# Editing a minibinder against D-alanyl-D-alanine dipeptidase

Our target was a bacterial D-alanyl-D-alanine dipeptidase.

Target sequence: MTKAWGAVAFAMVLSACAPERAPTPEPTPATETQTPDFVDVRALAPDIVVEIRYAGADNFVGRPIAGYEAAVCLLSRDAATALAAVHERLRASGRAIKVYDCYRPARAVADFAVWARDLDDQRTKAEYYPNVDKAQLFELGYIAERSGHSRGSTVDVTLVDWATGAEIDMGTSYDLFDPRSWPSDESVGAAARENRRVLAAAMRTYGFTPLQEEWWHFTLENEPYPQTFFDVPVR

Starting binder: MKIKPLKDLTDKQFEEFVEFFREFNEAYRKKYGEGLPPKNFKDFIERRDVILDNPELKKKFEKLKKEILK

Computed backbone of the complex, before any changes:
């Protein structure tokens, strides 16, 4: 009898096979402190729903994260334009985009790493990593030293109902550190799987590529700053 | 023909692009209902039938075209 959702052994094996085992290390790109031409996505889509979790306390750290001085979605012009197009397409079918994160300063990623190493701080475990030992967050790939969000063309998004603003069932909450957050996970139910497919299809139509491990995470395929990790505050 | 990347537009040029982007998407939705709104200026060129049906939008497109094509 094989366990359906992946036994602890399967979960550890899958995590050990995570993409962090790339065969050839690349040079670490320099951190950039100059202000890029990032734009507030609301300039292109004024009615897009924005809830920047890391600008407040409703996140896996449980407090505001370094570098978030305002709750705005900043993106490269190309990424902002593409996301606004996704939002417009979804609106016609009674759905809308809600944004949880966009450009993430390198100092915010460093703040996540500080939190991940503080094993005494378990306040958010029940909500965000109930099935994962906090000491393994780096090893399992849930926390990393660098994030593609810092290049300015990656977004964390969900679907909402256009008429009510209610979040649509995606099978897990945002930032659940669990294999159930994989877009391909079949345990989350048919409605949630279909909603994940709807989101991913709309995003892919406008040039976003999904992440294998996070149903909410998408990166623009032809990023204007593909090798620069910015460290300017979100303001 | 080469299209100037959006990151290379001045702030004023990008503001003009943003205005055009929102107006085009409204016109597109009125004409086609659900559709494939453009994500960049190259897509506007491919959807010129929407532009040609709207004289004001056509004028804005021609101005942007002069500013964005190299």

Every structure and every change in binding here was computed, not measured.

## Trial 1: L6S

Here L6S was predicted to lower binding sharply. The binder's Leu6, in the opening loop, had rested against target Arg77, Asp78 and Thr81, with a backbone hydrogen bond to Arg77. With serine, the binder could not be placed reliably. Serine offers the same backbone groups, so the likely loss was leucine's nonpolar bulk. The starting binder remained our working design.

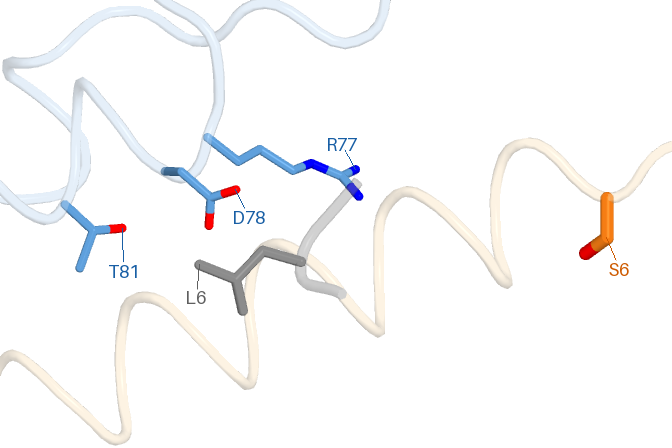
L6S beside target Arg77, Asp78 and Thr81, with the old side chain gray, the new one orange and target residues blue. Each close-up shows one of several predicted models, with close polar atoms joined by dashes; only those that persist from model to model count as bonds in the text.

## Trial 2: L6K/F21D/R22N/N25D

With the working design as the baseline, L6K/F21D/R22N/N25D greatly lowered predicted affinity and was dropped. Besides replacing Leu6, it rewrote one face of the binder's first helix. Phe21 had covered target Leu44, Thr81, Ala84 and Ala85, Arg22 had met target Leu44 and Pro46, and Asn25 had touched target Glu88.

No convincing complex emerged. Aspartate plausibly suited neither a largely nonpolar patch nor a neighboring glutamate, but we could not blame any single edit.

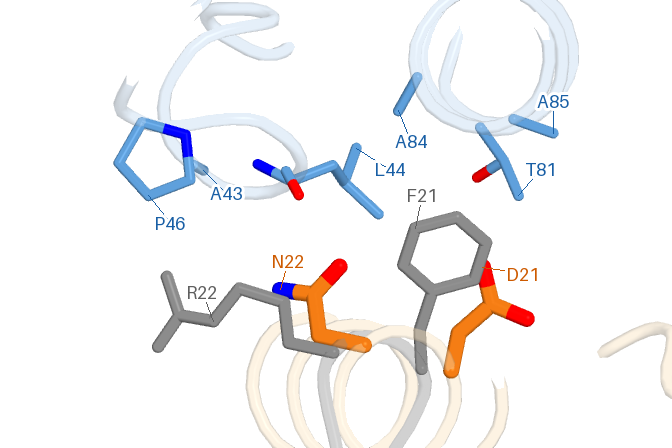
F21D and R22N overlaid on the earlier pose, near target Leu44, Pro46, Thr81 and Ala84.

## Trial 3: L9V/E34R/L36M/N40S

Next came L9V/E34R/L36M/N40S, which was modelled to bind far more weakly and was discarded. All four positions lay in binder loops. Leu9 had made a backbone hydrogen bond to target Arg77, Glu34 had touched target Ala92, and Leu36 had leaned on target Arg89, while Asn40 had no regular partner. The variant's placement was too uncertain for contacts to explain the loss.

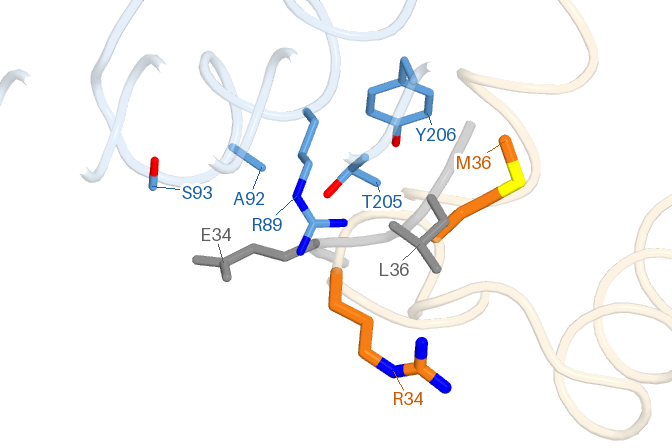
L36M and E34R overlaid on the earlier pose, near target Arg89, Ala92 and Tyr206.

## Trial 4: F14W

The prediction for F14W was that it strengthened binding. On the binder's first helix, Phe14 had lain against target Val39 and Arg77. Tryptophan kept those partners and also reached target Leu44, suggesting that its larger ring system covered more of this nonpolar patch. Trp14 entered the working design.

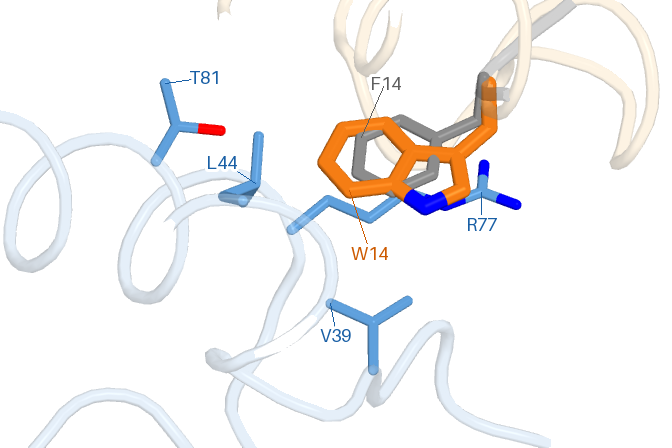
F14W beside target Val39, Leu44, Arg77 and Thr81.

## Trial 5: L6I/F21L/R29Y/L36Y

L6I/F21L/R29Y/L36Y gave what was expected to be a far poorer binder, and was set aside. The binder's Ile6 touched target Arg77 and Thr81, but lost Asp78 and the backbone bond to Arg77. Leu21 only grazed target Leu44 and Thr81. Tyr29 stayed against target Arg91 but, being uncharged, gave up the salt bridge to target Glu88. Tyr36 left target Arg89 and just brushed target Tyr206.

Elsewhere, binder Glu26 gained a salt bridge to target Arg91, and binder Lys7 lost target Tyr225. The damage may well have been shared among several edits.

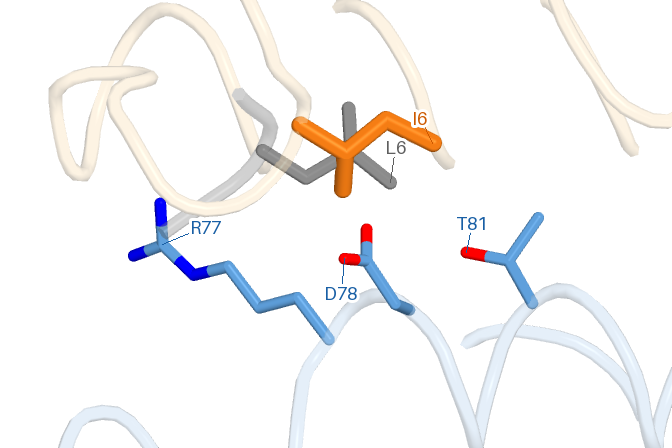
L6I beside target Arg77, Asp78 and Thr81.

## Trial 6: W14D/R22E/R29W/K39F

Here W14D/R22E/R29W/K39F lowered computed binding steeply and was not kept. On the binder's first helix, acids replaced Trp14 and Arg22, both neighbors of target Leu44, and tryptophan removed the charge that had paired with target Glu88. In the following loop, Lys39 had rested on target Tyr206. No dependable pose remained, so lost nonpolar cover and lost charge pairing were only plausible explanations.

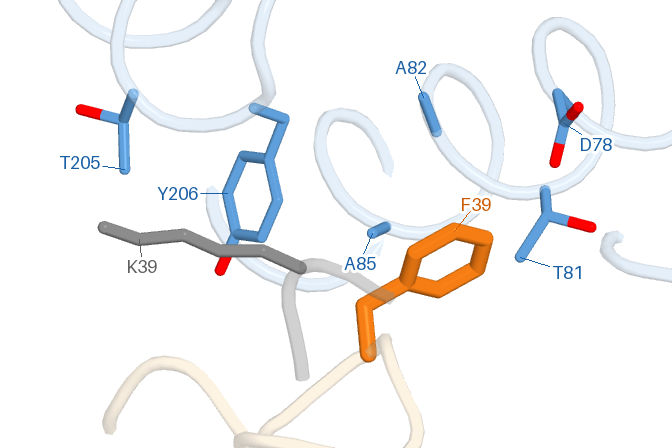
K39F overlaid on the earlier pose, near target Ala82, Ala85, Thr205 and Tyr206.

## Trial 7: L36P

Relative to the working design, L36P lowered predicted affinity. The binder's loop residue Leu36 had sat against target Arg89, whereas proline only skimmed target Arg89 and Tyr206. In this setting, the compact ring apparently reached the surface less well. Leucine stayed.

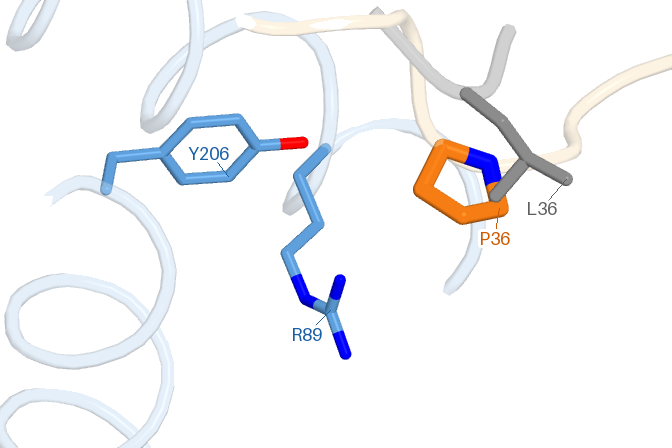
L36P beside target Arg89 and Tyr206.

## Trial 8: K39M

We turned to K39M, which was computed to bind more weakly. The binder's loop residue Lys39 had lain against target Tyr206, and methionine scarcely touched it. The two side chains are similar in length, so perhaps lysine's positive charge mattered beside the aromatic ring. Lys39 was retained.

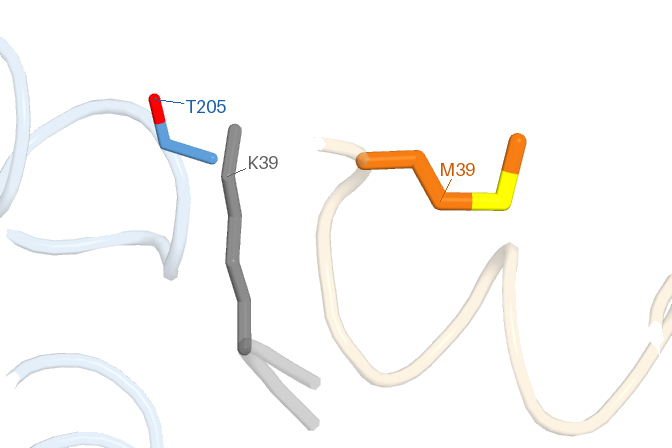
K39M near target Thr205, with the old binder overlaid on the new pose.

## Trial 9: E16L/N25M/L36P/F44M

The expectation from modelling was that E16L/N25M/L36P/F44M strengthened binding, and all four edits were carried forward. In the working design, Asn25 on the first helix had no consistent partner, but methionine reached target Glu88. Binder Arg22 gained a hydrogen bond to the backbone of target Ala43. Positions 16 and 44, on the binder's first and second helices, made no lasting contact before or after.

You may remember that L36P alone had been unfavorable. Here Pro36 held on to target Arg89, so its neighbors seemed to matter. Met25 was a plausible contributor, but nothing isolated it.

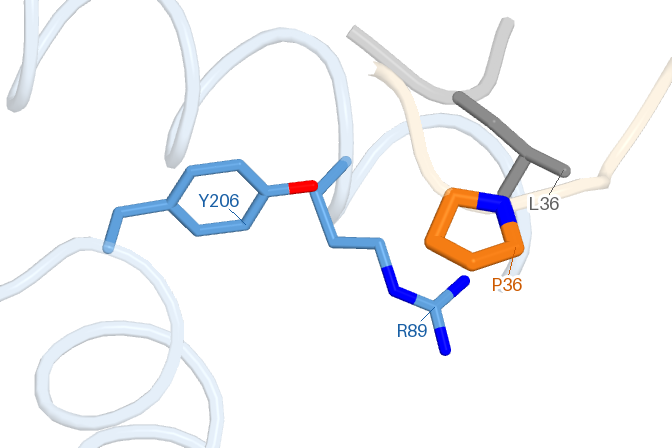
L36P shown with target Arg89 and Tyr206.

## Trial 10: R22P

R22P made for a poorer predicted binder, so Arg22 stayed. Proline kept target Leu44 but lost target Pro46 and the hydrogen bond to Ala43. The binder's Leu6, Val18 and Met25 picked up contacts, while its Lys7, Pro36 and Lys39 lost theirs. Proline cannot donate a helical backbone hydrogen bond, so it may have distorted the first helix and shifted the whole interface.

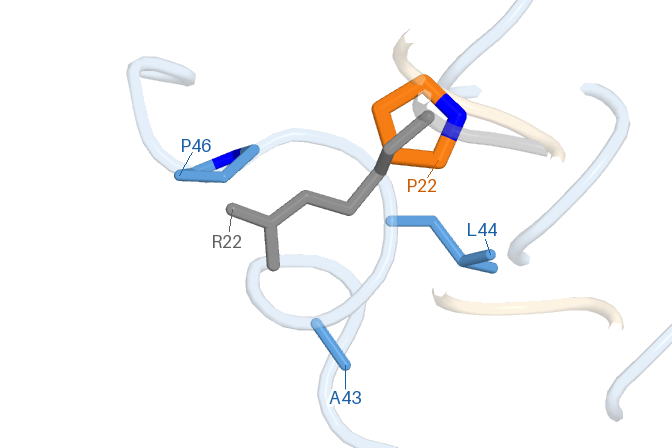
R22P beside target Ala43, Leu44 and Pro46.

## Trial 11: F20V/Y32K/P36Y/R47H

Here F20V/Y32K/P36Y/R47H raised predicted binding and became the working design. Where binder Pro36 had simply touched target Arg89, tyrosine also hydrogen-bonded to it and reached target Thr205. Binder Glu34 and Gly35 gained backbone hydrogen bonds to that same arginine, whose tip can donate to several partners. Binder Met25 added target Ala85, although Arg22 lost its bond to target Ala43.

The other three edits sat in helices with no regular target contact, but could have acted indirectly. Tyrosine had missed Arg89 in trial 5, so its fit again seemed to depend on context.

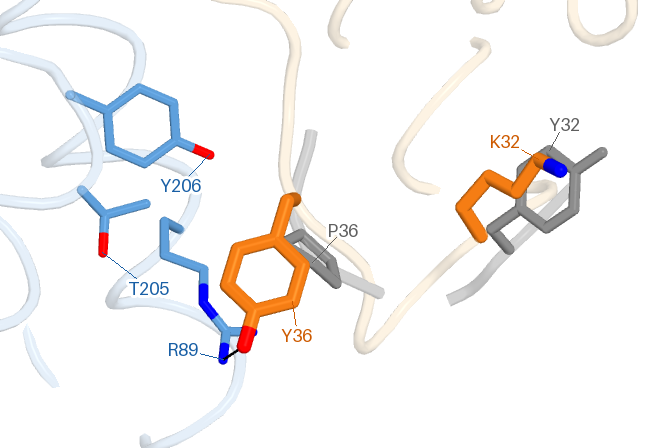
P36Y and Y32K with target Arg89, Thr205 and Tyr206.

## Trial 12: V18A

Against the working design, V18A kept predicted affinity at about baseline. Val18, on the binder's first helix, had pressed on target Leu44, while alanine only brushed target Ala43 and Leu44. Binder Arg22 regained its bond to the Ala43 backbone, perhaps offsetting the lost packing. The edit was not adopted.

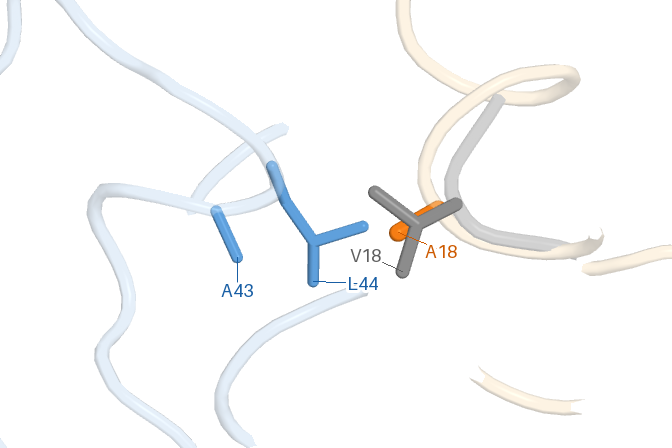
V18A beside target Ala43 and Leu44.

## Trial 13: T10S/W14F/V20Y/Y36L

Then came T10S/W14F/V20Y/Y36L, which was modelled to bind much more weakly and was rejected. Binder Phe14 fell short of target Leu44, consistent with trial 4. Leu36 still touched target Arg89, but lost the hydrogen bond and target Thr205. Binder Gly35 also let go of Arg89, and Met25 left target Ala85 and Glu88. As before, binder position 10 only grazed target Arg77 and position 20 had no stable partner, making the two reversions the likelier causes.

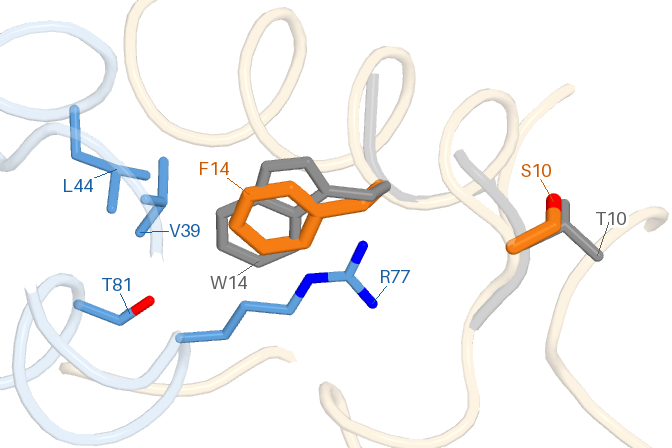
W14F and T10S with target Val39, Leu44 and Arg77.

## Trial 14: P37L

The prediction was that P37L weakened binding greatly, so Pro37 stayed. This binder loop residue had nestled against target Glu88 and Arg89. Leucine kept the backbone hydrogen bond to target Tyr206 and touched target Ala85, Glu88 and Tyr206, but left Arg89. The backbone bonds from binder Glu34 and Gly35 to Arg89 vanished too, as did Met25's contact with target Ala85. Proline's rigidity had probably held the loop in shape around the arginine.

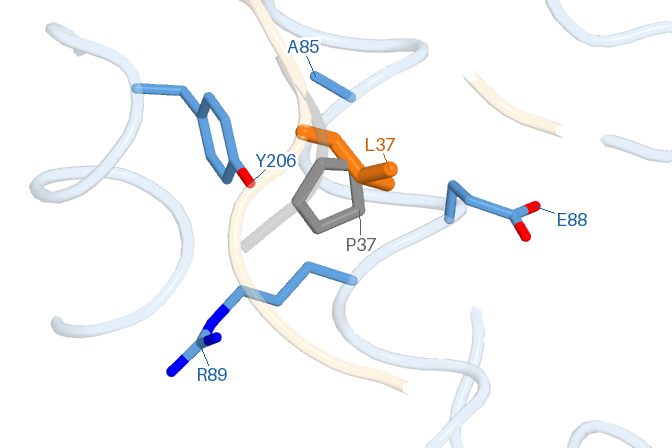
P37L beside target Ala85, Glu88, Arg89 and Tyr206.

## Trial 15: L6I/W14F/Y36L/P37S

With L6I/W14F/Y36L/P37S, the binder was expected to be far poorer, and the working design stood. Binder Leu6 and Trp14 had both met target Arg77, while Tyr36 and Pro37 had held target Arg89. The variant had no trustworthy placement, possibly because both regions were disturbed at once.

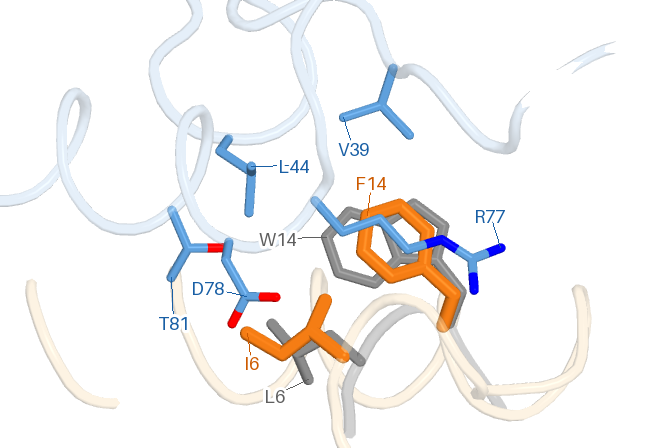
W14F and L6I overlaid on the earlier pose, near target Val39, Leu44, Arg77 and Asp78.

## What this target wanted

The best design came from trial 11. It carried F14W/E16L/F20V/N25M/Y32K/L36Y/F44M/R47H and was predicted to bind far better than the start, with a confidently modelled interface.

Final binder: MKIKPLKDLTDKQWELFVEVFREFMEAYRKKKGEGYPPKNFKDMIEHRDVILDNPELKKKFEKLKKEILK

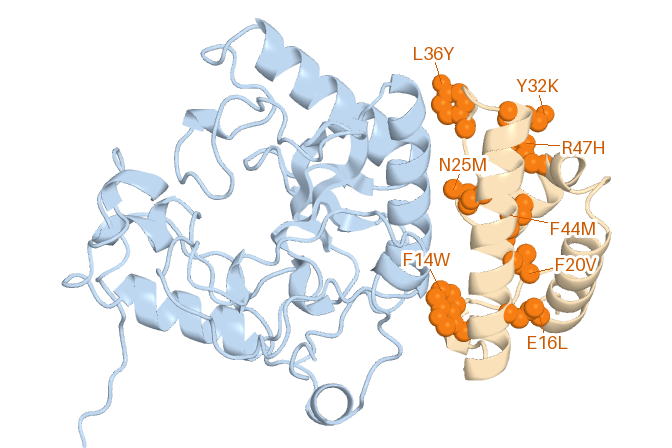
The final complex, with the target pale blue, the binder pale orange and side chains that differ from the start as orange spheres.

So what should you take away? Around target Arg77, the predictions favored leucine at binder position 6, alongside backbone hydrogen bonds from Leu6 and Leu9 and a salt bridge from Asp11. Over target Val39 and Leu44, they favored the large ring of Trp14. The best design's first helix also placed Phe17 and Phe21 on target Thr81, Arg22 on target Pro46, and Met25 and positively charged Arg29 at target Glu88. Position 18 tolerated alanine.

Around target Arg89 and Tyr206, the predictions favored a binder loop with hydrogen-bonding Tyr36, rigid Pro37 and charged Lys39, though Tyr36 was never tested alone. They went against serine at position 6, proline within the helix at 22, leucine at 37 and methionine at 39, and against combinations that put acids on the target's nonpolar Leu44 patch.